Our target is the DUF3788 domain-containing protein from Clostridium kluyveri, and our binder is a nanobody.

Target sequence: MYERMLNKQIIPSLNDIYETIGKESILYLEKLHQFMIDSYELSIRLKFRFGSDHGWCYKYCHKNKHICYVFFEKGAFTVIIQIGENQLNKLYNKLDSLSLEDKDAWKNQYSYRILSNKNLEDIKSIIAIKMNSIKKKVS

Starting nanobody, numbered straight along the chain: QVQLQESGGGLVQAGGSLRLSCAASGSISSNDDMGWYRQAPGKQRELVAVIDRTKTFYADSVKGRFTISRDNAKNTVYLQMDSLRPEDTAVYYCNAVQMRGEIYWYWGQGTQVTVSS

Structure prediction before any mutation:
């Protein structure tokens, strides 16, 4: 169980997020942000999602299509992304701690905690796989 | 829509002090986060300090030596750098983050700080 930002009444600032996730995770988050901004036409919104278990997150969208959520917790952050298991097949054996989310009856909603550069590179690859699928369907 | 202009960089001897300024133009408010990042040659950009309306955050490498502050009337953020070390040598970038439903990230062009031994 992660120590998440669970007070809906207190909208976090960037400083609050940085204090929560810590200095190492700030580097990972900034690298993730830069990858996303450089790669896609993004909107990013601060949201409180998924009841009392998950809390404050960034919601990432490309145009009007949802990419992922990033939830903030003490010492780390977790990316939650909906992606088909068949889309993951090339990466499956390389992932450290991918877990299935079943909180809201959504299929193929995966949770991946970012604790290292390897986790960061893994999630970039997962996002890229999902986004290639979205681009093909839109075109 | 938001433009950031850094100033105050230069050459300083180790142990010395320097004050950076970053003037924001456009639609920045006291509720938006502002901060400083730095990038040394061949290294990744790293966070130095962030200030919001009431709180500050500092990287461990600068804690106790650097102080971020803000003049909301001038839309300006400052970085007071004391007890400077050669490893503080970098290009320093001002940053602003607006959270208006969507999150917008703005960067200045940077100012060089060089600390000689």
């Amino acid at each position: 169980m992660y120590e998440r930002m669970l007070n809906k009444q207190i909208i976090p600032s960037l400083n609050d997020i940085y204090e929560t996730i810590g200095k190492e995770s700030i580097l990972y988050l900034e690298k993730l942000h830069q990858f996303m901004i450089d790669s896609y036409e993004l909107s990013i919104r601060l949201k409180f999602r998924f009841g009392s278990d998950h809390g404050w997150c960034y919601k990432y969208c490309h145009k009007n299509k949802h990419i992922c959520y990033v939830f903030f917790e003490k010492g780390a952050f977790t990316v939650i992304i909906q992606i088909g298991e068949n889309q993951l097949n090339k990466l499956y054996n390389k992932l450290d701690s991918l877990s299935l989310e079943d909180k809201d009856a959504w299929k193929n909603q995966y949770s991946y905690r970012i604790l290292s550069n390897k986790n960061l590179e893994d999630i970039k690859s997962i996002i890229a796989i999902k986004m290639n699928s979205i681009k093909k369907k839109v075109s | 829509q938001v433009q950031l202009q850094e100033s105050g960089g230069g050459l300083v001897q180790a142990g010395g002090s320097l004050r950076l300024s970053c003037a924001a133009s456009g639609s920045i408010s006291s509720n938006d986060d502002m901060g400083w990042y730095r990038q040394a040659p061949g290294k990744q950009r790293e966070l130095v300090a962030v200030i919001d309306r009431t709180k500050t955050f500092y990287a461990d490498s600068v804690k106790g030596r650097f102080t971020i502050s803000r003049d909301n009337a001038k839309n300006t953020v400052y970085l007071q750098m004391d007890s400077l070390r050669p490893e503080d040598t970098a290009v320093y970038y001002c940053n602003a983050v607006q959270m208006r439903g969507e999150i917008y990230w703005y960067w200045g062009q940077g100012t060089q700080v060089t600390v000689s031994s």

Every structure and every verdict on binding that you will hear about was computed, and none was measured at the bench.

The first round made one mutation, G to S at position 101 of the binder. Binding verdict, as predicted: steady, so the current lead stayed as it was. Position 101 is in CDR3, the third binding loop, and in the lead G101 only brushed the target's R45 and L46. S101 did the same in the new model. Serine adds just a small polar group to glycine, and that was probably too little to matter at such a light contact.

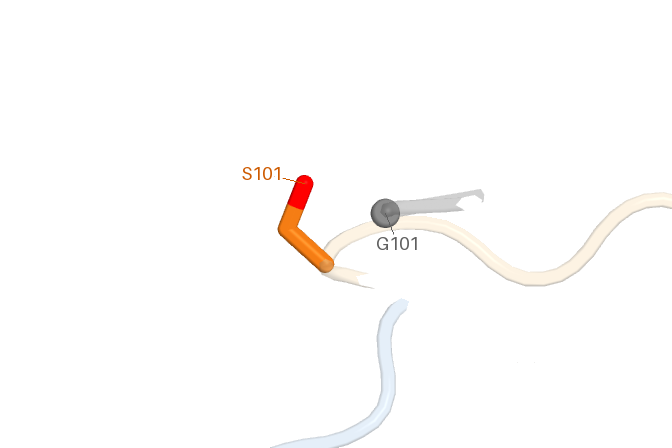
Close-up of G101S, with the old side chain in gray and the new one in orange; no target residue (blue) is close enough to be drawn. The close-ups each come from a single predicted structure, whose polar contacts are dashed; the description keeps to bonds found in a majority of the models.

Round two took D to E at position 33. The status of this mutation was a predicted loss of affinity against the current lead, and it was dropped. Position 33 is in CDR1, where the side chain of D33 hydrogen-bonded to the backbone of the target's L14 and also rested against that residue. The model gave no trustworthy placement for E33, so its new contacts are unknown. Glutamate keeps the negative charge but is longer, and the extra length may have upset a close fit.

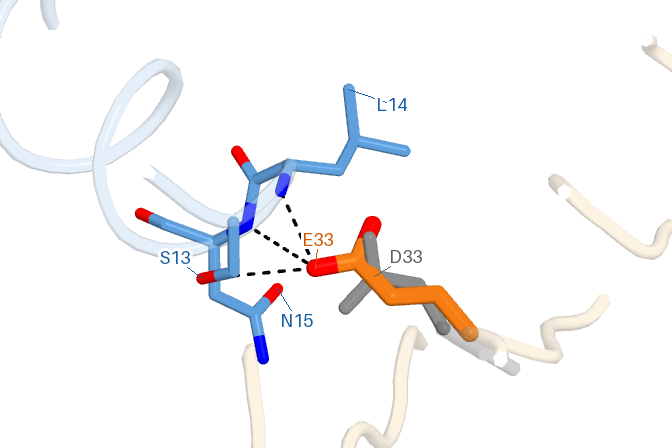
Close-up of D33E, with the target's S13, L14 and N15.

In round three the binder was changed by W to N at position 105. What followed for predicted binding was impairment, and the lead was kept. W105 sits late in CDR3 and lay against the target's H33. No reliable position came out for N105. Asparagine is small and polar, so the likely cost was the broad aromatic surface that tryptophan had offered to the histidine.

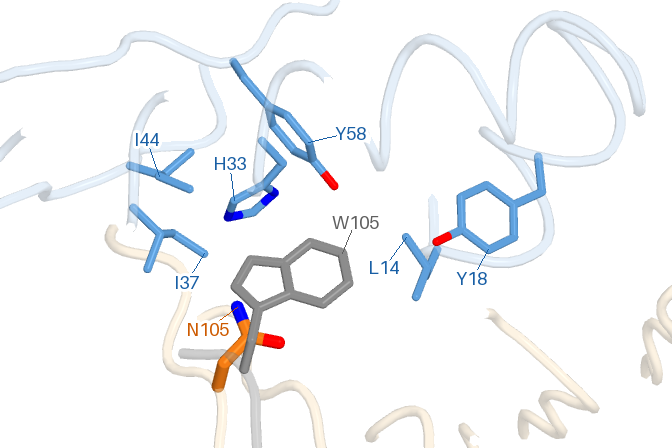
Close-up of W105N, with target residues including L14, Y18, H33 and Y58.

Round four put K in place of F at position 57, in CDR2. Adding that mutation was expected to make binding weaker, and the lead did not change. F57 had packed against the target's E19 and I26. On charge alone, you might have hoped that a lysine would pair with E19. The lysine could not be placed with confidence, so we can't say whether it did. A plausible reading is that a charged side chain was a poor replacement for a greasy one beside I26.

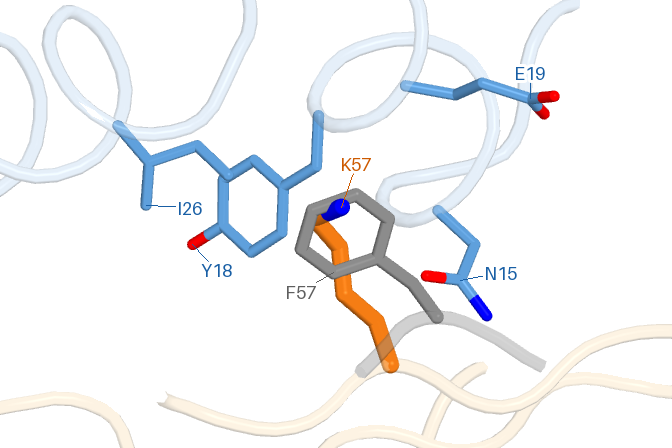
Close-up of F57K, with the target's N15, Y18, E19 and I26.

Round five combined three mutations: D to E at position 33, V to I at position 50 and G to A at position 101. The predicted verdict was steady, and the lead carried on unchanged. We have met D33 and G101 already. V50, in CDR2, packed against the target's Y18, and isoleucine is only slightly larger and just as greasy. None of the three new side chains had a dependable pose. D33E had looked harmful alone, yet here the set broke even. The contacts don't explain that, and nothing tells us whether either partner made up for it.

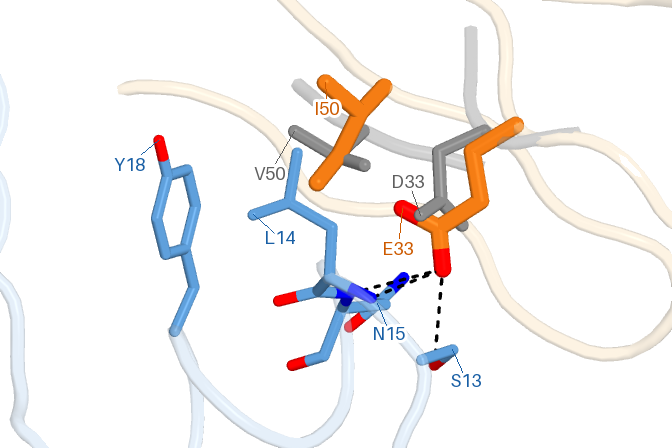
Close-up of D33E and V50I, with the target's S13, L14, N15 and Y18.

Round six changed two CDR3 residues, M to F at position 99 and E to Q at position 102. Predicted affinity was diminished against the current lead, so neither went forward. M99 had packed on the target's L14 and L46, while E102 had packed on R45 and formed a salt bridge with it. Neither replacement was placed reliably. Glutamine has no charge to offer the arginine, which may have contributed, but the round can't separate that from the swap at 99.

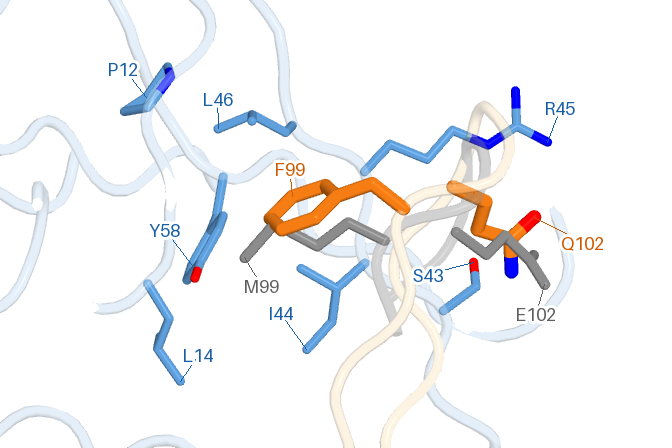
Close-up of M99F and E102Q, with target residues including L14, R45, L46 and Y58.

Round seven returned to position 50, this time V to A alone. What followed was a predicted impairment, and the lead stood. Valine had been packing on the target's Y18. Alanine is still nonpolar but smaller, and it probably left that tyrosine less well covered, though the model was unsure where A50 sat.

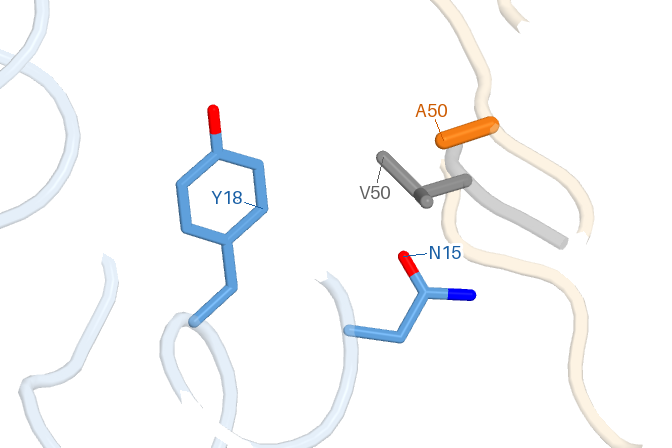
Close-up of V50A, with the target's N15 and Y18.

Round eight went the other way at the same place, V to W at position 50. This too was expected to make binding weaker, and it was set aside. If alanine was too small, tryptophan may have been too big: it is far bulkier than valine, and the space facing Y18 may not have had room for it. Without a confident pose for W50, that remains an inference.

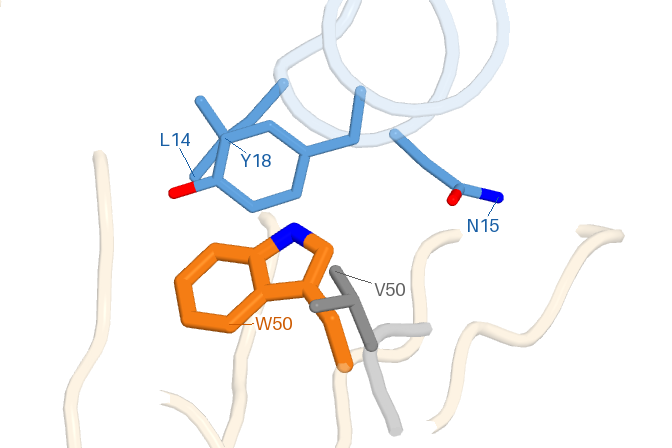
Close-up of V50W, with the target's L14, N15 and Y18.

Round nine took D to E at position 52, also in CDR2. The verdict was worsened, again a prediction, and the lead was retained. The side chain of D52 hydrogen-bonded to the target's S13 and packed on S13 and N15, even though it sat near D16, which carries the same negative charge. E52 had no settled position. The charge was unchanged, so the added length is the likelier culprit.

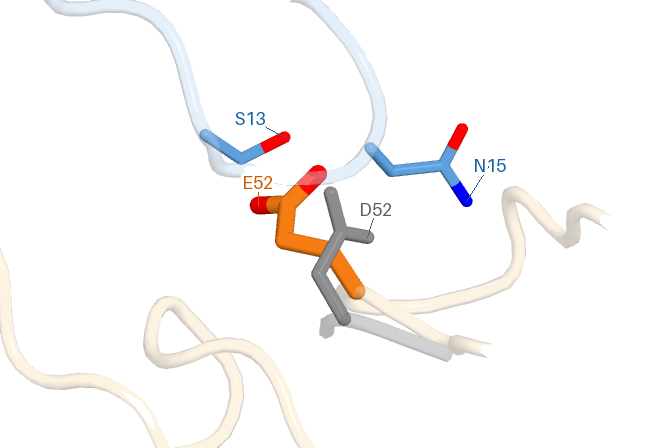
Close-up of D52E, with the target's S13 and N15.

Round ten rewrote a stretch of CDR2: K to N at position 55, T to H at position 56 and F to Q at position 57. Its status was a predicted drop in affinity, and all three were discarded. K55 had been busy, with a hydrogen bond from its backbone to the target's N15 and salt bridges to D16 and E19. T56 made only light contact with N15 and E19, and F57 packed on E19 and I26. The new residues had no credible poses. Asparagine can't supply lysine's positive charge to those two acids, which is one likely cost, but the three mutations can't be told apart.

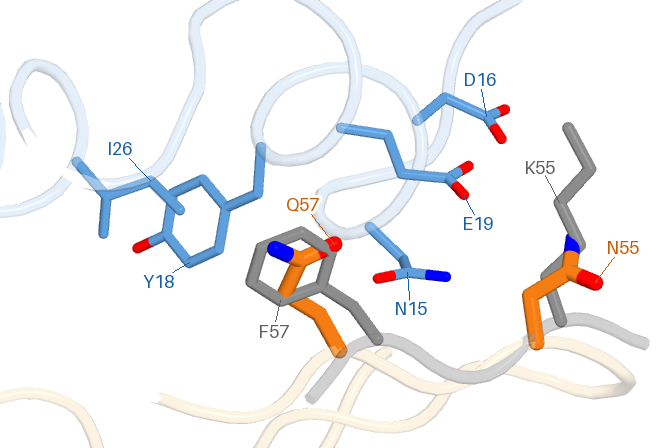
Close-up of K55N and F57Q, with the target's N15, D16, Y18, E19 and I26.

In round eleven the binder was changed at two CDR3 positions, G to A at 101 and I to M at 103. What followed for predicted binding was impairment, so the lead remained. I103 had shared a backbone-to-backbone hydrogen bond with the target's I44 and packed on I44 and Y58. Neither new residue was placed with confidence. G101A had also been part of the steady trio in round five, so suspicion leans toward the longer, more flexible methionine, but no round tested it alone.

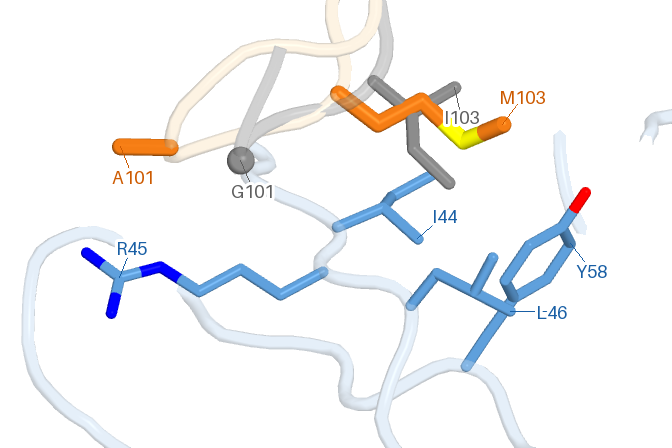
Close-up of G101A and I103M, with the target's I44, R45, L46 and Y58.

Round twelve came back to position 57 with F to L. This mutation was expected to make binding tighter, and the design carrying L57 became the current lead. The phenylalanine had packed on the target's E19 and I26; the leucine packed on Y18 instead. Leucine is still greasy but smaller and not aromatic, and it may simply have settled better against that tyrosine. Compare the lysine tried here earlier, which gave up the greasy character altogether.

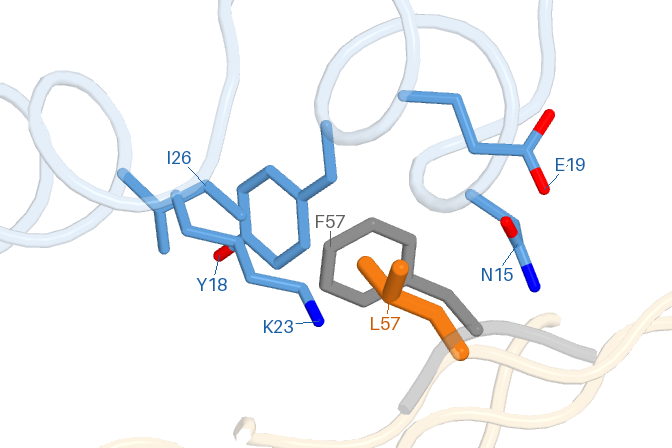
Close-up of F57L, with the target's N15, Y18, E19, K23 and I26.

Round thirteen made one change to that lead, V to P at position 97, at the start of CDR3. The predicted verdict was far worse, a large drop, and the lead held. V97 had packed on the target's L14. The model offered no reliable pose for P97. Proline's ring stiffens the backbone, so the damage may have reached beyond this one contact and disturbed the shape of the loop.

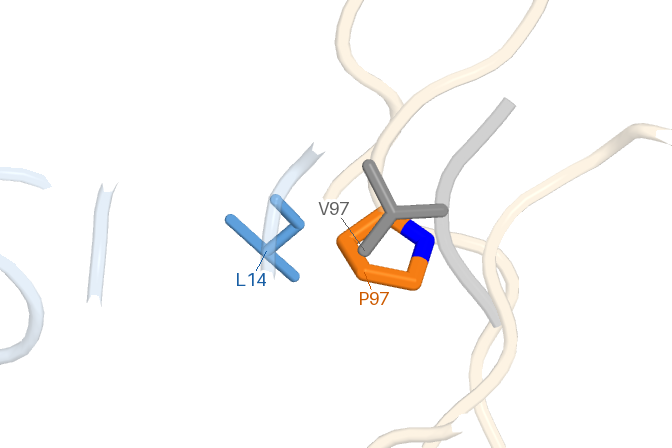
Close-up of V97P, with the target's L14.

Round fourteen paired D to G at position 33 with E to Y at position 102. Predicted affinity improved over the current lead, and both mutations were carried forward. At 33 the picture looked like a loss: the aspartate's side-chain hydrogen bonds to the backbone of L14 and N15 disappeared, and G33 only grazed L14. At 102, tyrosine packed on the target's S43 and R45, just as glutamate had in that lead. An aromatic ring can lie well against an arginine, so Y102 is a reasonable candidate for the gain. Still, the two came together, and contacts shifted elsewhere too.

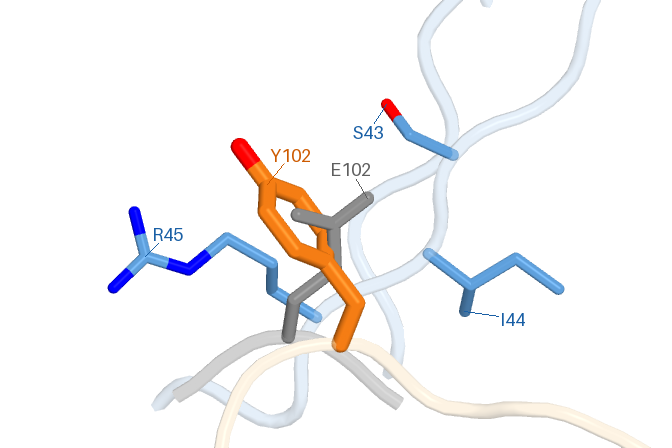
Close-up of E102Y, with the target's S43, I44 and R45.

Round fifteen made three mutations: G back to D at position 33, T to V at position 54 and I to V at position 103. What followed was a predicted enhancement, and this design became the current lead. D33 regained its side-chain hydrogen bonds to the backbone of the target's L14 and N15, and packed on S13 and L14. In CDR2, T54 gave up a hydrogen bond to S13, and V54 had no steady contact with the target. V103 kept everything I103 had been doing, including the backbone pairing with I44. The restored aspartate is the most visible gain, but the round doesn't isolate it.

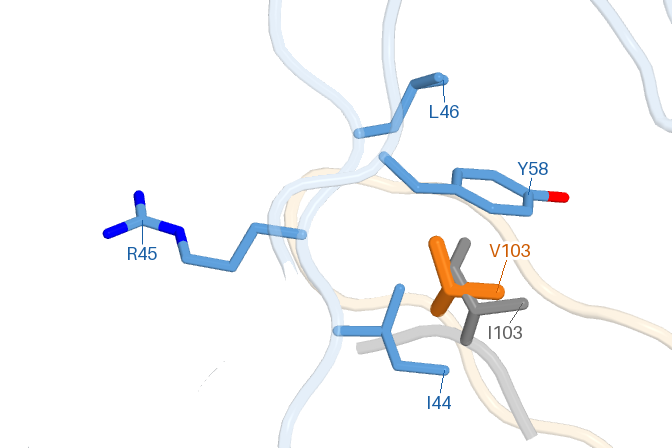
Close-up of I103V, with the target's I44, R45, L46 and Y58.

Round sixteen also changed three positions: D to G at 33, M to Y at 99 and Y to N at 102. Together they were expected to make binding weaker, and the lead was kept. G33 lost the hydrogen bonds again. M99 had packed on the target's S13, L14, I17, L46 and Y58, whereas Y99 made only glancing contact with L14, L46 and Y58. N102 merely skimmed S43, I44 and R45, where tyrosine had packed. The shared theme was probably lost packing, though we can't say which position cost most.

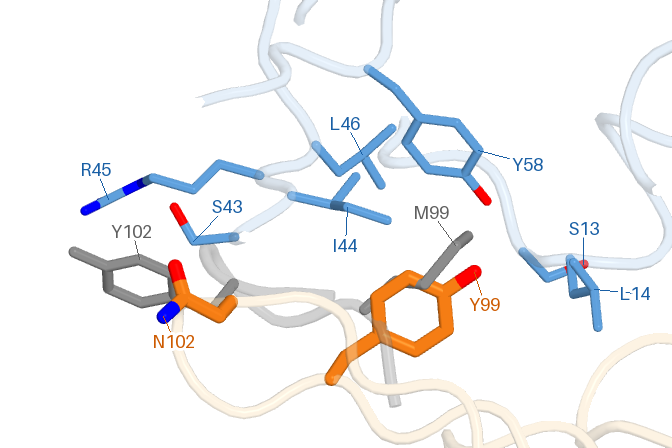
Close-up of M99Y and Y102N, with target residues including L14, R45, L46 and Y58.

Round seventeen replaced D with T at position 52. The predicted status was a large loss of affinity against the current lead, and the mutation was rejected. Here D52 still hydrogen-bonded to the target's S13, packed on S13 and N15, and sat close to the like-charged D16. Removing a negative charge beside D16 might have been expected to help. It didn't, which suggests that the aspartate's fit against S13 and N15 mattered more than the repulsion. T52 itself had no clear pose.

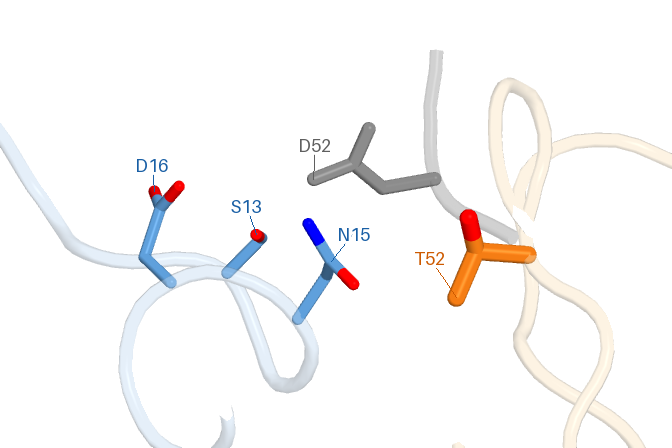
Close-up of D52T, with the target's S13, N15 and D16.

Round eighteen combined I to S at position 51 with Y to V at position 102. The verdict was worsened, as a prediction, and the lead was unchanged. Position 51, in CDR2, barely met the target's N15 either way. Y102 had packed on S43 and R45, while V102 packed on R45 only. K55 even picked up a salt bridge with E19, and that didn't rescue the design. The smaller, non-aromatic side chain at 102 is a likely contributor, but I51S can't be ruled out.

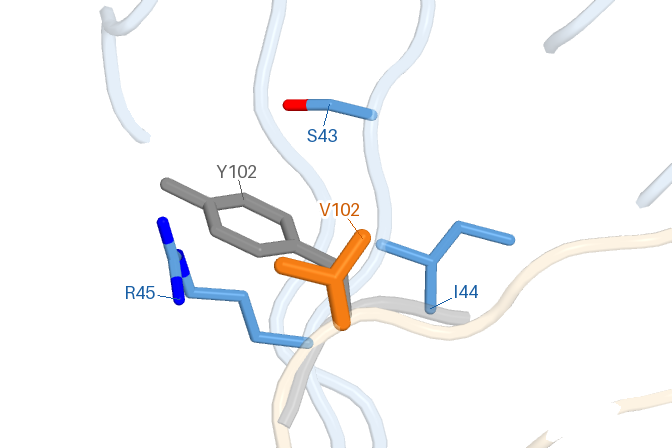
Close-up of Y102V, with the target's S43, I44 and R45.

So the overall best was the design from round fifteen. It differs from the start by T54V, F57L, E102Y and I103V, and it was predicted to bind far better than the starting nanobody.

Best design: QVQLQESGGGLVQAGGSLRLSCAASGSISSNDDMGWYRQAPGKQRELVAVIDRVKTLYADSVKGRFTISRDNAKNTVYLQMDSLRPEDTAVYYCNAVQMRGYVYWYWGQGTQVTVSS

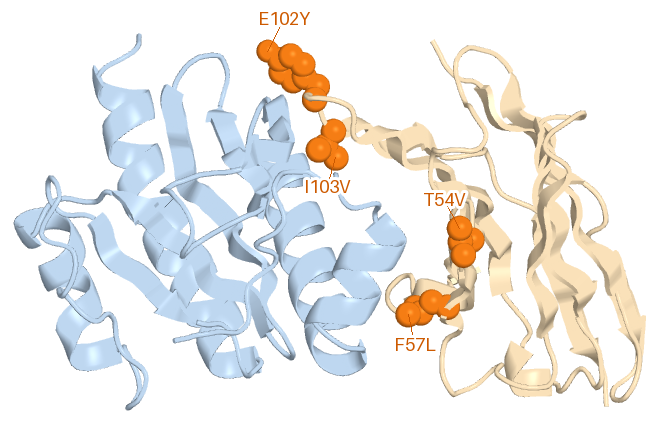
The whole final complex, with the target in pale blue, the binder in pale orange, and the side chains that differ from the start as orange spheres.

What does this target want from a binder, going by the predictions? Around the target's S13, L14 and N15, they favor short, acidic side chains. Aspartate at 52 is the clearest case, since both glutamate and threonine were predicted to hurt. Aspartate also looks best at 33, with more doubt: glutamate lost alone but broke even in company, and glycine appeared in one winning pair and one losing trio.

Facing Y18, position 50 favors a mid-sized greasy residue. Valine beat both alanine and tryptophan, while isoleucine was tested only in a steady mixture. Position 57 wants a greasy side chain too, with leucine ahead of phenylalanine and lysine a poor choice. Between them, K55 puts a positive charge near D16 and E19, and it seems wise to keep it, although its only replacement came in a group.

In CDR3, the predictions favor keeping V97 and above all avoiding proline there. Position 105 wants tryptophan's broad surface against H33 and L14. Methionine at 99 reaches several greasy target residues, and both aromatic replacements appeared in losing sets. At 102, tyrosine against S43 and R45 looks best so far, while the smaller or merely polar replacements all sat in losing combinations. At 103, a compact branched residue, valine or isoleucine, suits the strand around I44 better than methionine seemed to, again with the doubt that comes from mixed rounds. Position 101 tolerated serine, so it is a poor place to look for large gains.

Y37, which meets Y18 and E30, and D60, which forms a salt bridge with K23, were never changed. Their contacts suggest leaving them alone, but no round tested that.